User: The target is a Clostridium DUF3599 family protein, possibly just one domain: MKHNDKLVITRTSTVKDPATHIVKPVTETFPSTGFYSCRLGRANGSLVQMSPQGTFIQQLKLYVPDVNANVKAGDIATINGTTRYIVSNPYKPNNHHIEADVTYKEEV

The starting antibody Fv is: VH: QVQLVQSGAEVKKPGSSVKVSCKASGGTFSNYGVSWVRQAPGQGLEWMGGILLLFGTANYAQKFQGRVTITADESTSTAYMELSSLRSEDTAVYYCARGENFAPYYFDIWGQGTMVTVSS VL: DIQMTQSPSTLSASVGDRVTITCRASRDIYGFLAWYQQKPGKAPKLLIYLASKLASGVPSRFSGSGSGTEFTLTISSLQPDDFATYYCQQQWSPRGLTFGGGTKVEIK

Where is the site?

Reply: It lies mostly on strands, including target residues K6, V8, T10, I76, T82 and R84, plus loop residues such as N80 and G81. Antibody residues carry H: for heavy or L: for light, numbered sequentially along each chain; unprefixed residues are the target's. Every structure and binding outcome here is computed, not measured.

User: L:W92 in CDR-L3 rests against I76 and R84 and hydrogen-bonds to R84 through its backbone. What does L:W92D do?

Reply: The modelled interaction gets much weaker than with the incumbent, the best design so far. No reliable pose emerges. Aspartate could pair with arginine, but probably cannot replace the ring's broad surface.

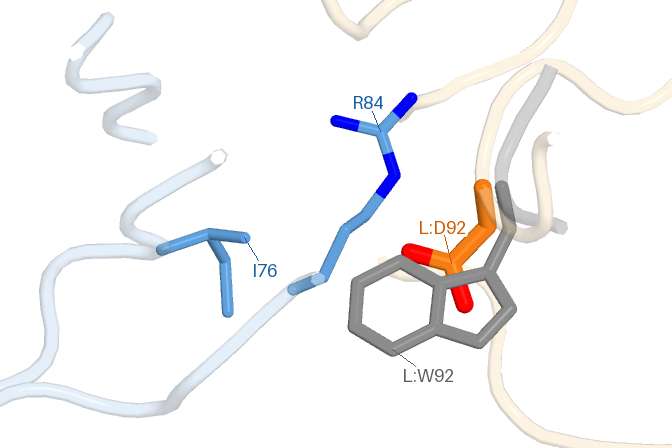
L:W92D beside I76 and R84, overlaid on the earlier pose, with old side chain gray, new orange and target blue. These views use one predicted model apiece and draw its polar contacts as dashes; a bond that most other predictions lack is treated as absent in the text.

User: H:L52 touches T82, and L:Y30 touches I76. What about H:L52R with L:Y30W?

Reply: The pair is predicted to be tolerated, without gain, so the incumbent stays. Arginine keeps T82 and hydrogen-bonds to the G81 backbone, while tryptophan covers I76 and I86. L:S67 loses P25, perhaps offsetting these additions.

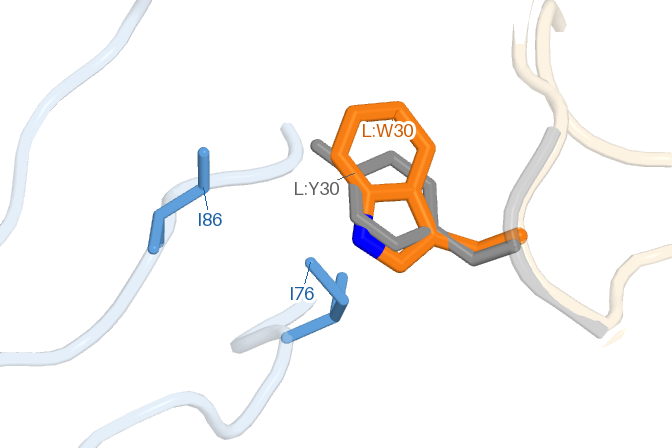
L:Y30W with I76 and I86.

User: L:F32 in CDR-L1 sits against T10, I76 and R84. How does L:F32W fare?

Reply: It is predicted to be damaging, and the model cannot place this candidate confidently. The larger ring may not fit between those residues.

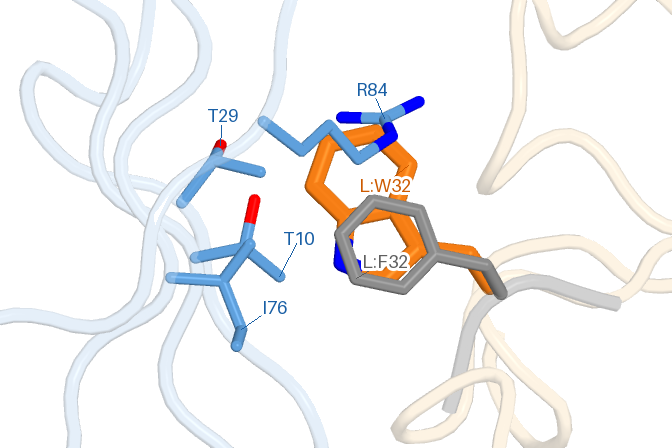
L:F32W near T10, I76 and R84, overlaid on the earlier pose.

User: H:N101 in CDR-H3 has no steady target contact. And H:N101L?

Reply: Predicted binding is essentially unchanged, and the mutation is not kept. Leucine only grazes N80 and G81, probably too lightly to matter.

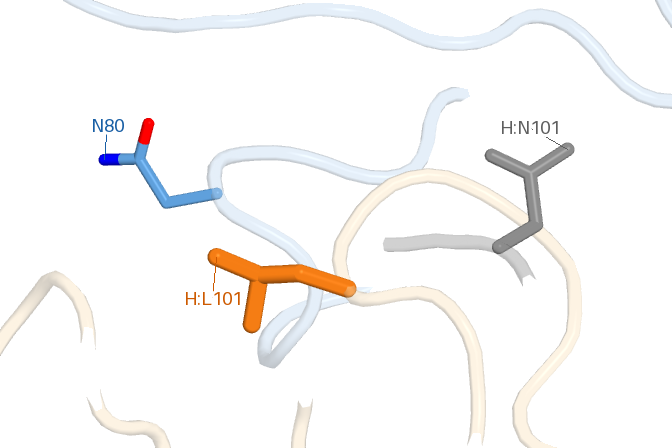
H:N101L near N80, with the old binder overlaid on the new pose.

User: L:P94 in CDR-L3 leans on T82. What happens with L:P94D?

Reply: A much weaker interaction is predicted, with no dependable pose. Proline may hold the loop in shape while offering a nonpolar face, and aspartate would do neither.

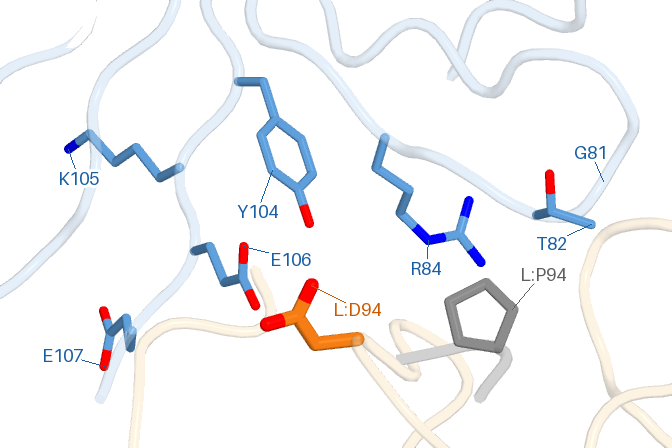
L:P94D near the target's G81, T82 and R84, overlaid on the earlier pose.

User: Its neighbours L:R95 and L:G96 make no consistent contact. What of L:R95K with L:G96S?

Reply: Together they are predicted to be advantageous, making this candidate the incumbent. Lysine lies against T82, while serine stays clear of the target. The added contact or a steadier loop could explain it, but neither mutation is tested alone.

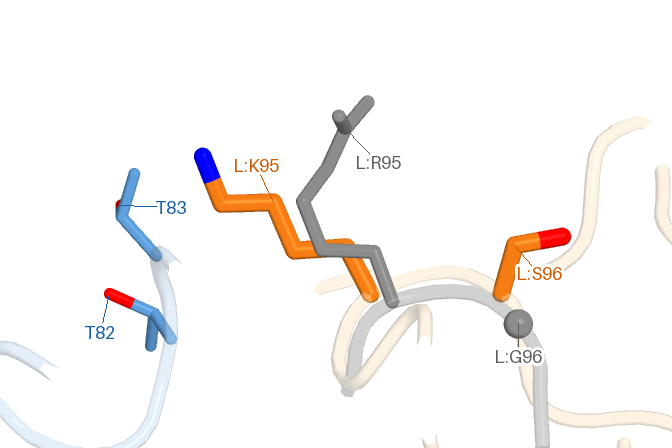
L:R95K and L:G96S with T82 and T83.

User: H:P104 in CDR-H3 brushes G81, and L:F32 meets T10, I76 and R84. What do H:P104F and L:F32V do?

Reply: The modelled interaction gets weaker. H:F104 finds no steady partner, and valine only skims I76. The pose shifts: H:L54 trades K6 for G34, H:F55 gains V8 and G81, and H:F102 loses K6 and F35. Removing the L:F32 ring may contribute.

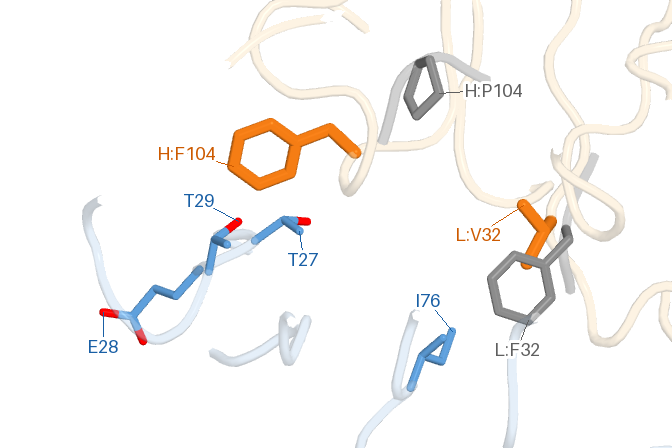
L:F32V and H:P104F near T27, T29 and I76, with the old binder overlaid on the new pose.

User: H:F102 in CDR-H3 touches K6 and F35. Suppose H:F102L accompanies L:F32V, at that same T10, I76 and R84 patch?

Reply: This combination is predicted to be damaging. The pose moves again, with leucine at T29, valine hardly reaching I76, and L:Y30 leaving I76. Both shifted candidates share L:F32V, which suggests the ring anchors the pose without proving it.

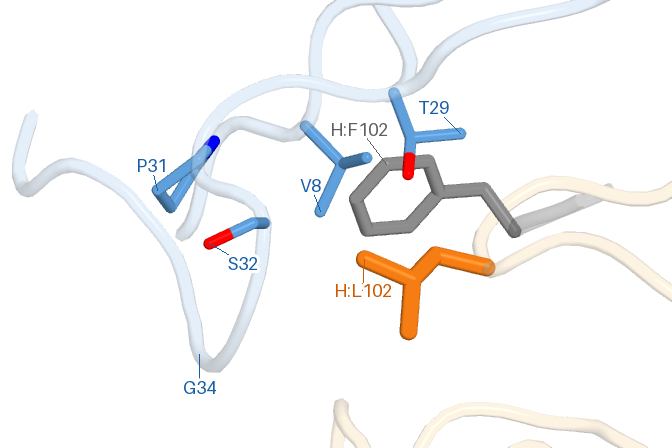
H:F102L near V8, T29 and G34, with the old binder overlaid on the new pose.

User: In the incumbent, H:P104 brushes G81, H:Y105 rests on R84, and L:Q91 makes a backbone hydrogen bond to R84. What about H:P104Y, H:Y105R and L:Q91D?

Reply: The modelled interaction gets much stronger, and all three are carried forward. H:Y104 lies against T10 and T29 and hydrogen-bonds to both. H:R105 hydrogen-bonds to the G81 backbone. L:D91 keeps its backbone bond and adds a salt bridge to R84, which also gains a backbone bond from H:A103.

Tyrosine's hydroxyl suits threonines, and aspartate complements arginine's charge. That matching plausibly drives the gain, though no single mutation can be credited.

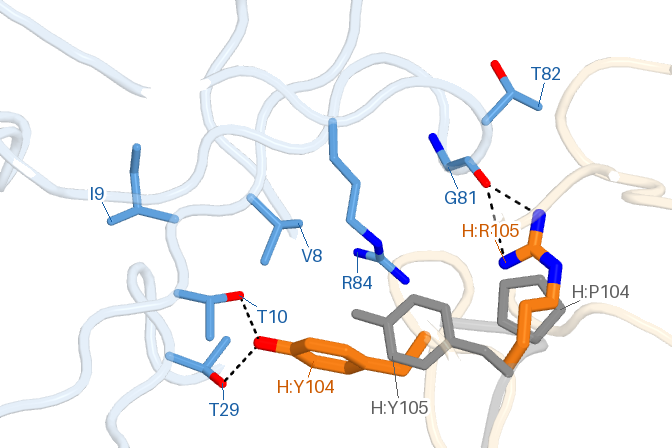
H:P104Y and H:Y105R with T10, T29, G81 and R84, with the old binder overlaid on the new pose.

User: Besides that bond, H:A103 touches V8 and T78. L:R27 contacts E107, and L:Y30 covers I76 and I86. How do H:A103L, L:R27H and L:Y30W fare?

Reply: They are predicted to be severely damaging, leaving no trustworthy pose. L:Y30W appears in a tolerated pair earlier, so suspicion falls more on leucine crowding alanine's space, or on the lost arginine.

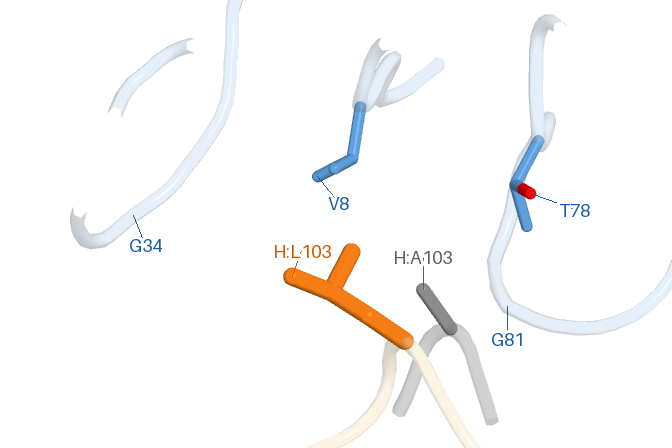
H:A103L with V8, G34, T78 and G81.

User: L:S52 in CDR-L2 just reaches P25. What does L:S52F bring?

Reply: This mutation is predicted to be advantageous and joins the incumbent. Phenylalanine settles against P25, probably helping because aromatic rings stack well on proline.

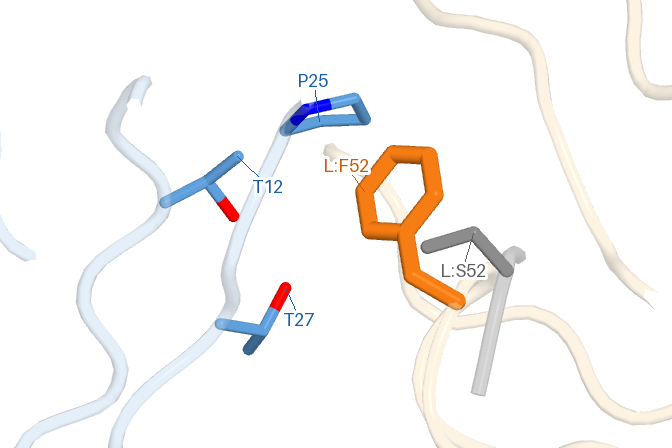
L:S52F with T12, P25 and T27.

User: H:F55 in CDR-H2 touches K6 and N80, L:F32 meets T10, I76 and R84, and L:F52 covers P25. What about H:F55I, L:F32Y and L:F52S?

Reply: The modelled interaction gets far weaker. Isoleucine keeps both partners, and tyrosine hydrogen-bonds to T10 while retaining I76 and R84. However, serine nearly loses P25, H:R105 drops its G81 bond, and L:Y30 leaves I76. Undoing L:S52F likely explains part of the loss; the other mutations' shares are unclear.

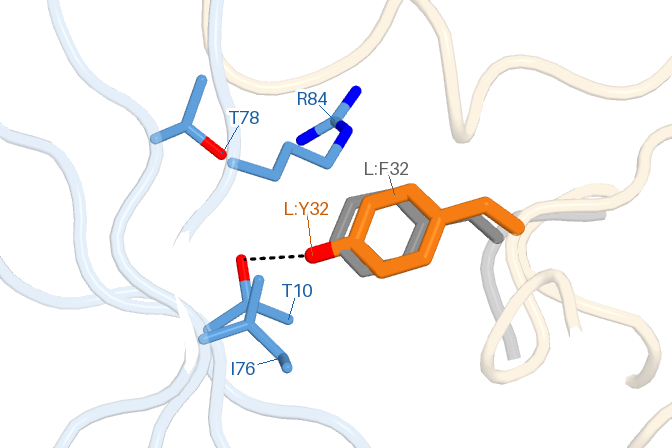
L:F32Y with T10, I76, T78 and R84.

User: H:F102 now contacts K6, V8, F35, N80 and G81. And H:F102Y?

Reply: It is predicted to be tolerated, but does not displace the incumbent. Tyrosine keeps V8, F35 and G81 while losing K6 and N80, so the ring seems to preserve what matters.

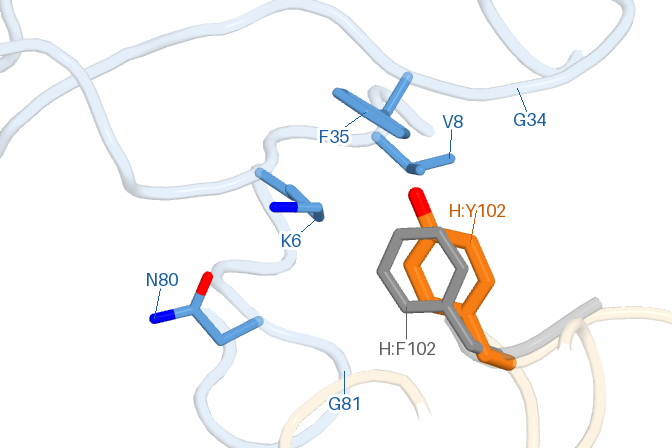
H:F102Y among K6, V8, F35, N80 and G81.

User: H:F29 and H:G33 in CDR-H1 have no steady target contacts. What do H:F29L and H:G33A change?

Reply: The modelled interaction stays about level, and neither is kept. Both new residues also lack contacts, which probably explains the indifference.

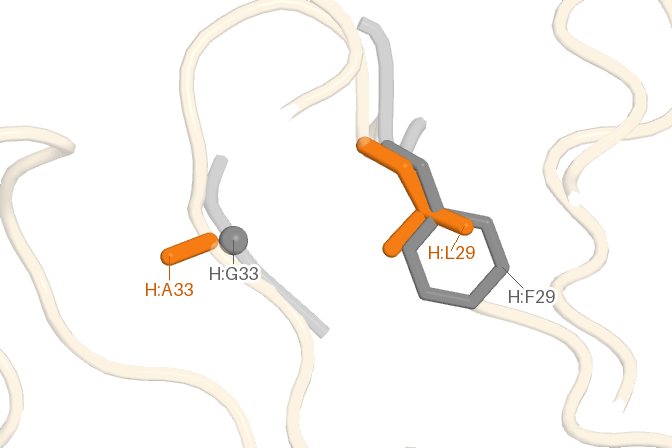
H:F29L and H:G33A, with no target residue close enough to draw.

User: H:R105 hydrogen-bonds to the G81 backbone, and L:Y30 covers I76 and I86. What about H:R105N with L:Y30D?

Reply: The pair is predicted to be damaging, although L:R27 picks up a contact with E107. Asparagine loses the G81 bond and only brushes R84, while aspartate keeps just I76. Shorter reach and a charge beside isoleucine could both contribute.

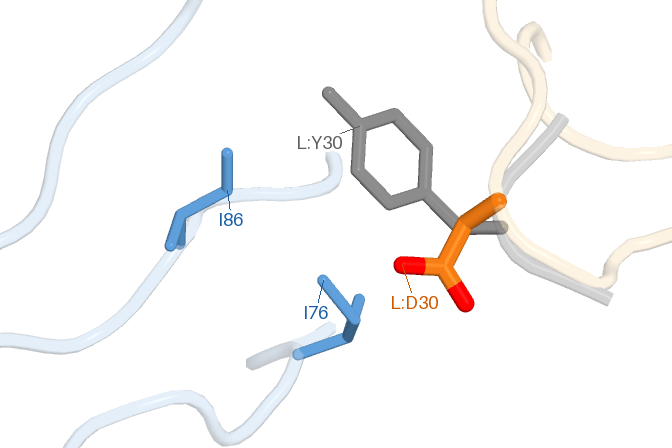
L:Y30D with I76 and I86.

User: Which design comes out best overall?

Reply: The one carrying H:P104Y, H:Y105R, L:S52F, L:Q91D, L:R95K and L:G96S. It has a confidently modelled interface and is predicted to bind far better than the start: VH: QVQLVQSGAEVKKPGSSVKVSCKASGGTFSNYGVSWVRQAPGQGLEWMGGILLLFGTANYAQKFQGRVTITADESTSTAYMELSSLRSEDTAVYYCARGENFAYRYFDIWGQGTMVTVSS VL: DIQMTQSPSTLSASVGDRVTITCRASRDIYGFLAWYQQKPGKAPKLLIYLAFKLASGVPSRFSGSGSGTEFTLTISSLQPDDFATYYCQQDWSPKSLTFGGGTKVEIK

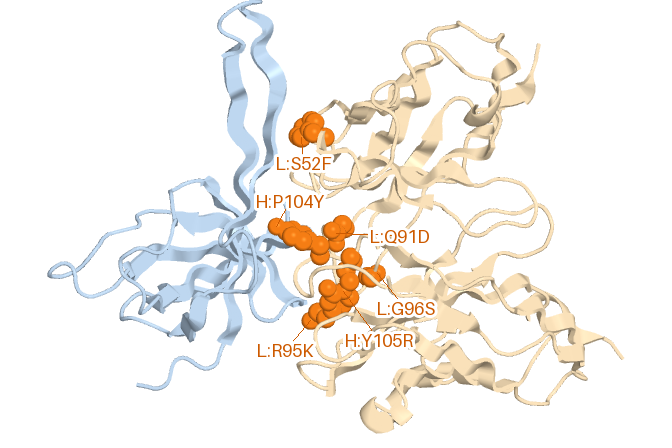
The final complex, with target pale blue, binder pale orange and side chains that differ from the start as orange spheres.

User: What does this target want from a binder?

Reply: The predictions favor rings around I76 and R84, particularly L:F32 and L:W92, with proline at L:94 against T82. They also favor phenylalanine at L:52 over P25, and accept either phenylalanine or tyrosine at H:102 near V8 and F35.

The favored polar partners come as a set: H:Y104 for T10 and T29, H:R105 for the G81 backbone, and L:D91 for R84. L:K95 against T82 is favored together with L:S96.

The predictions argue against aspartate at L:92 or L:94 and tryptophan at L:32. Less certainly, since these mutations come in combinations, they discourage valine or tyrosine at L:32, bulk at H:103, and the short polar pair H:N105 and L:D30.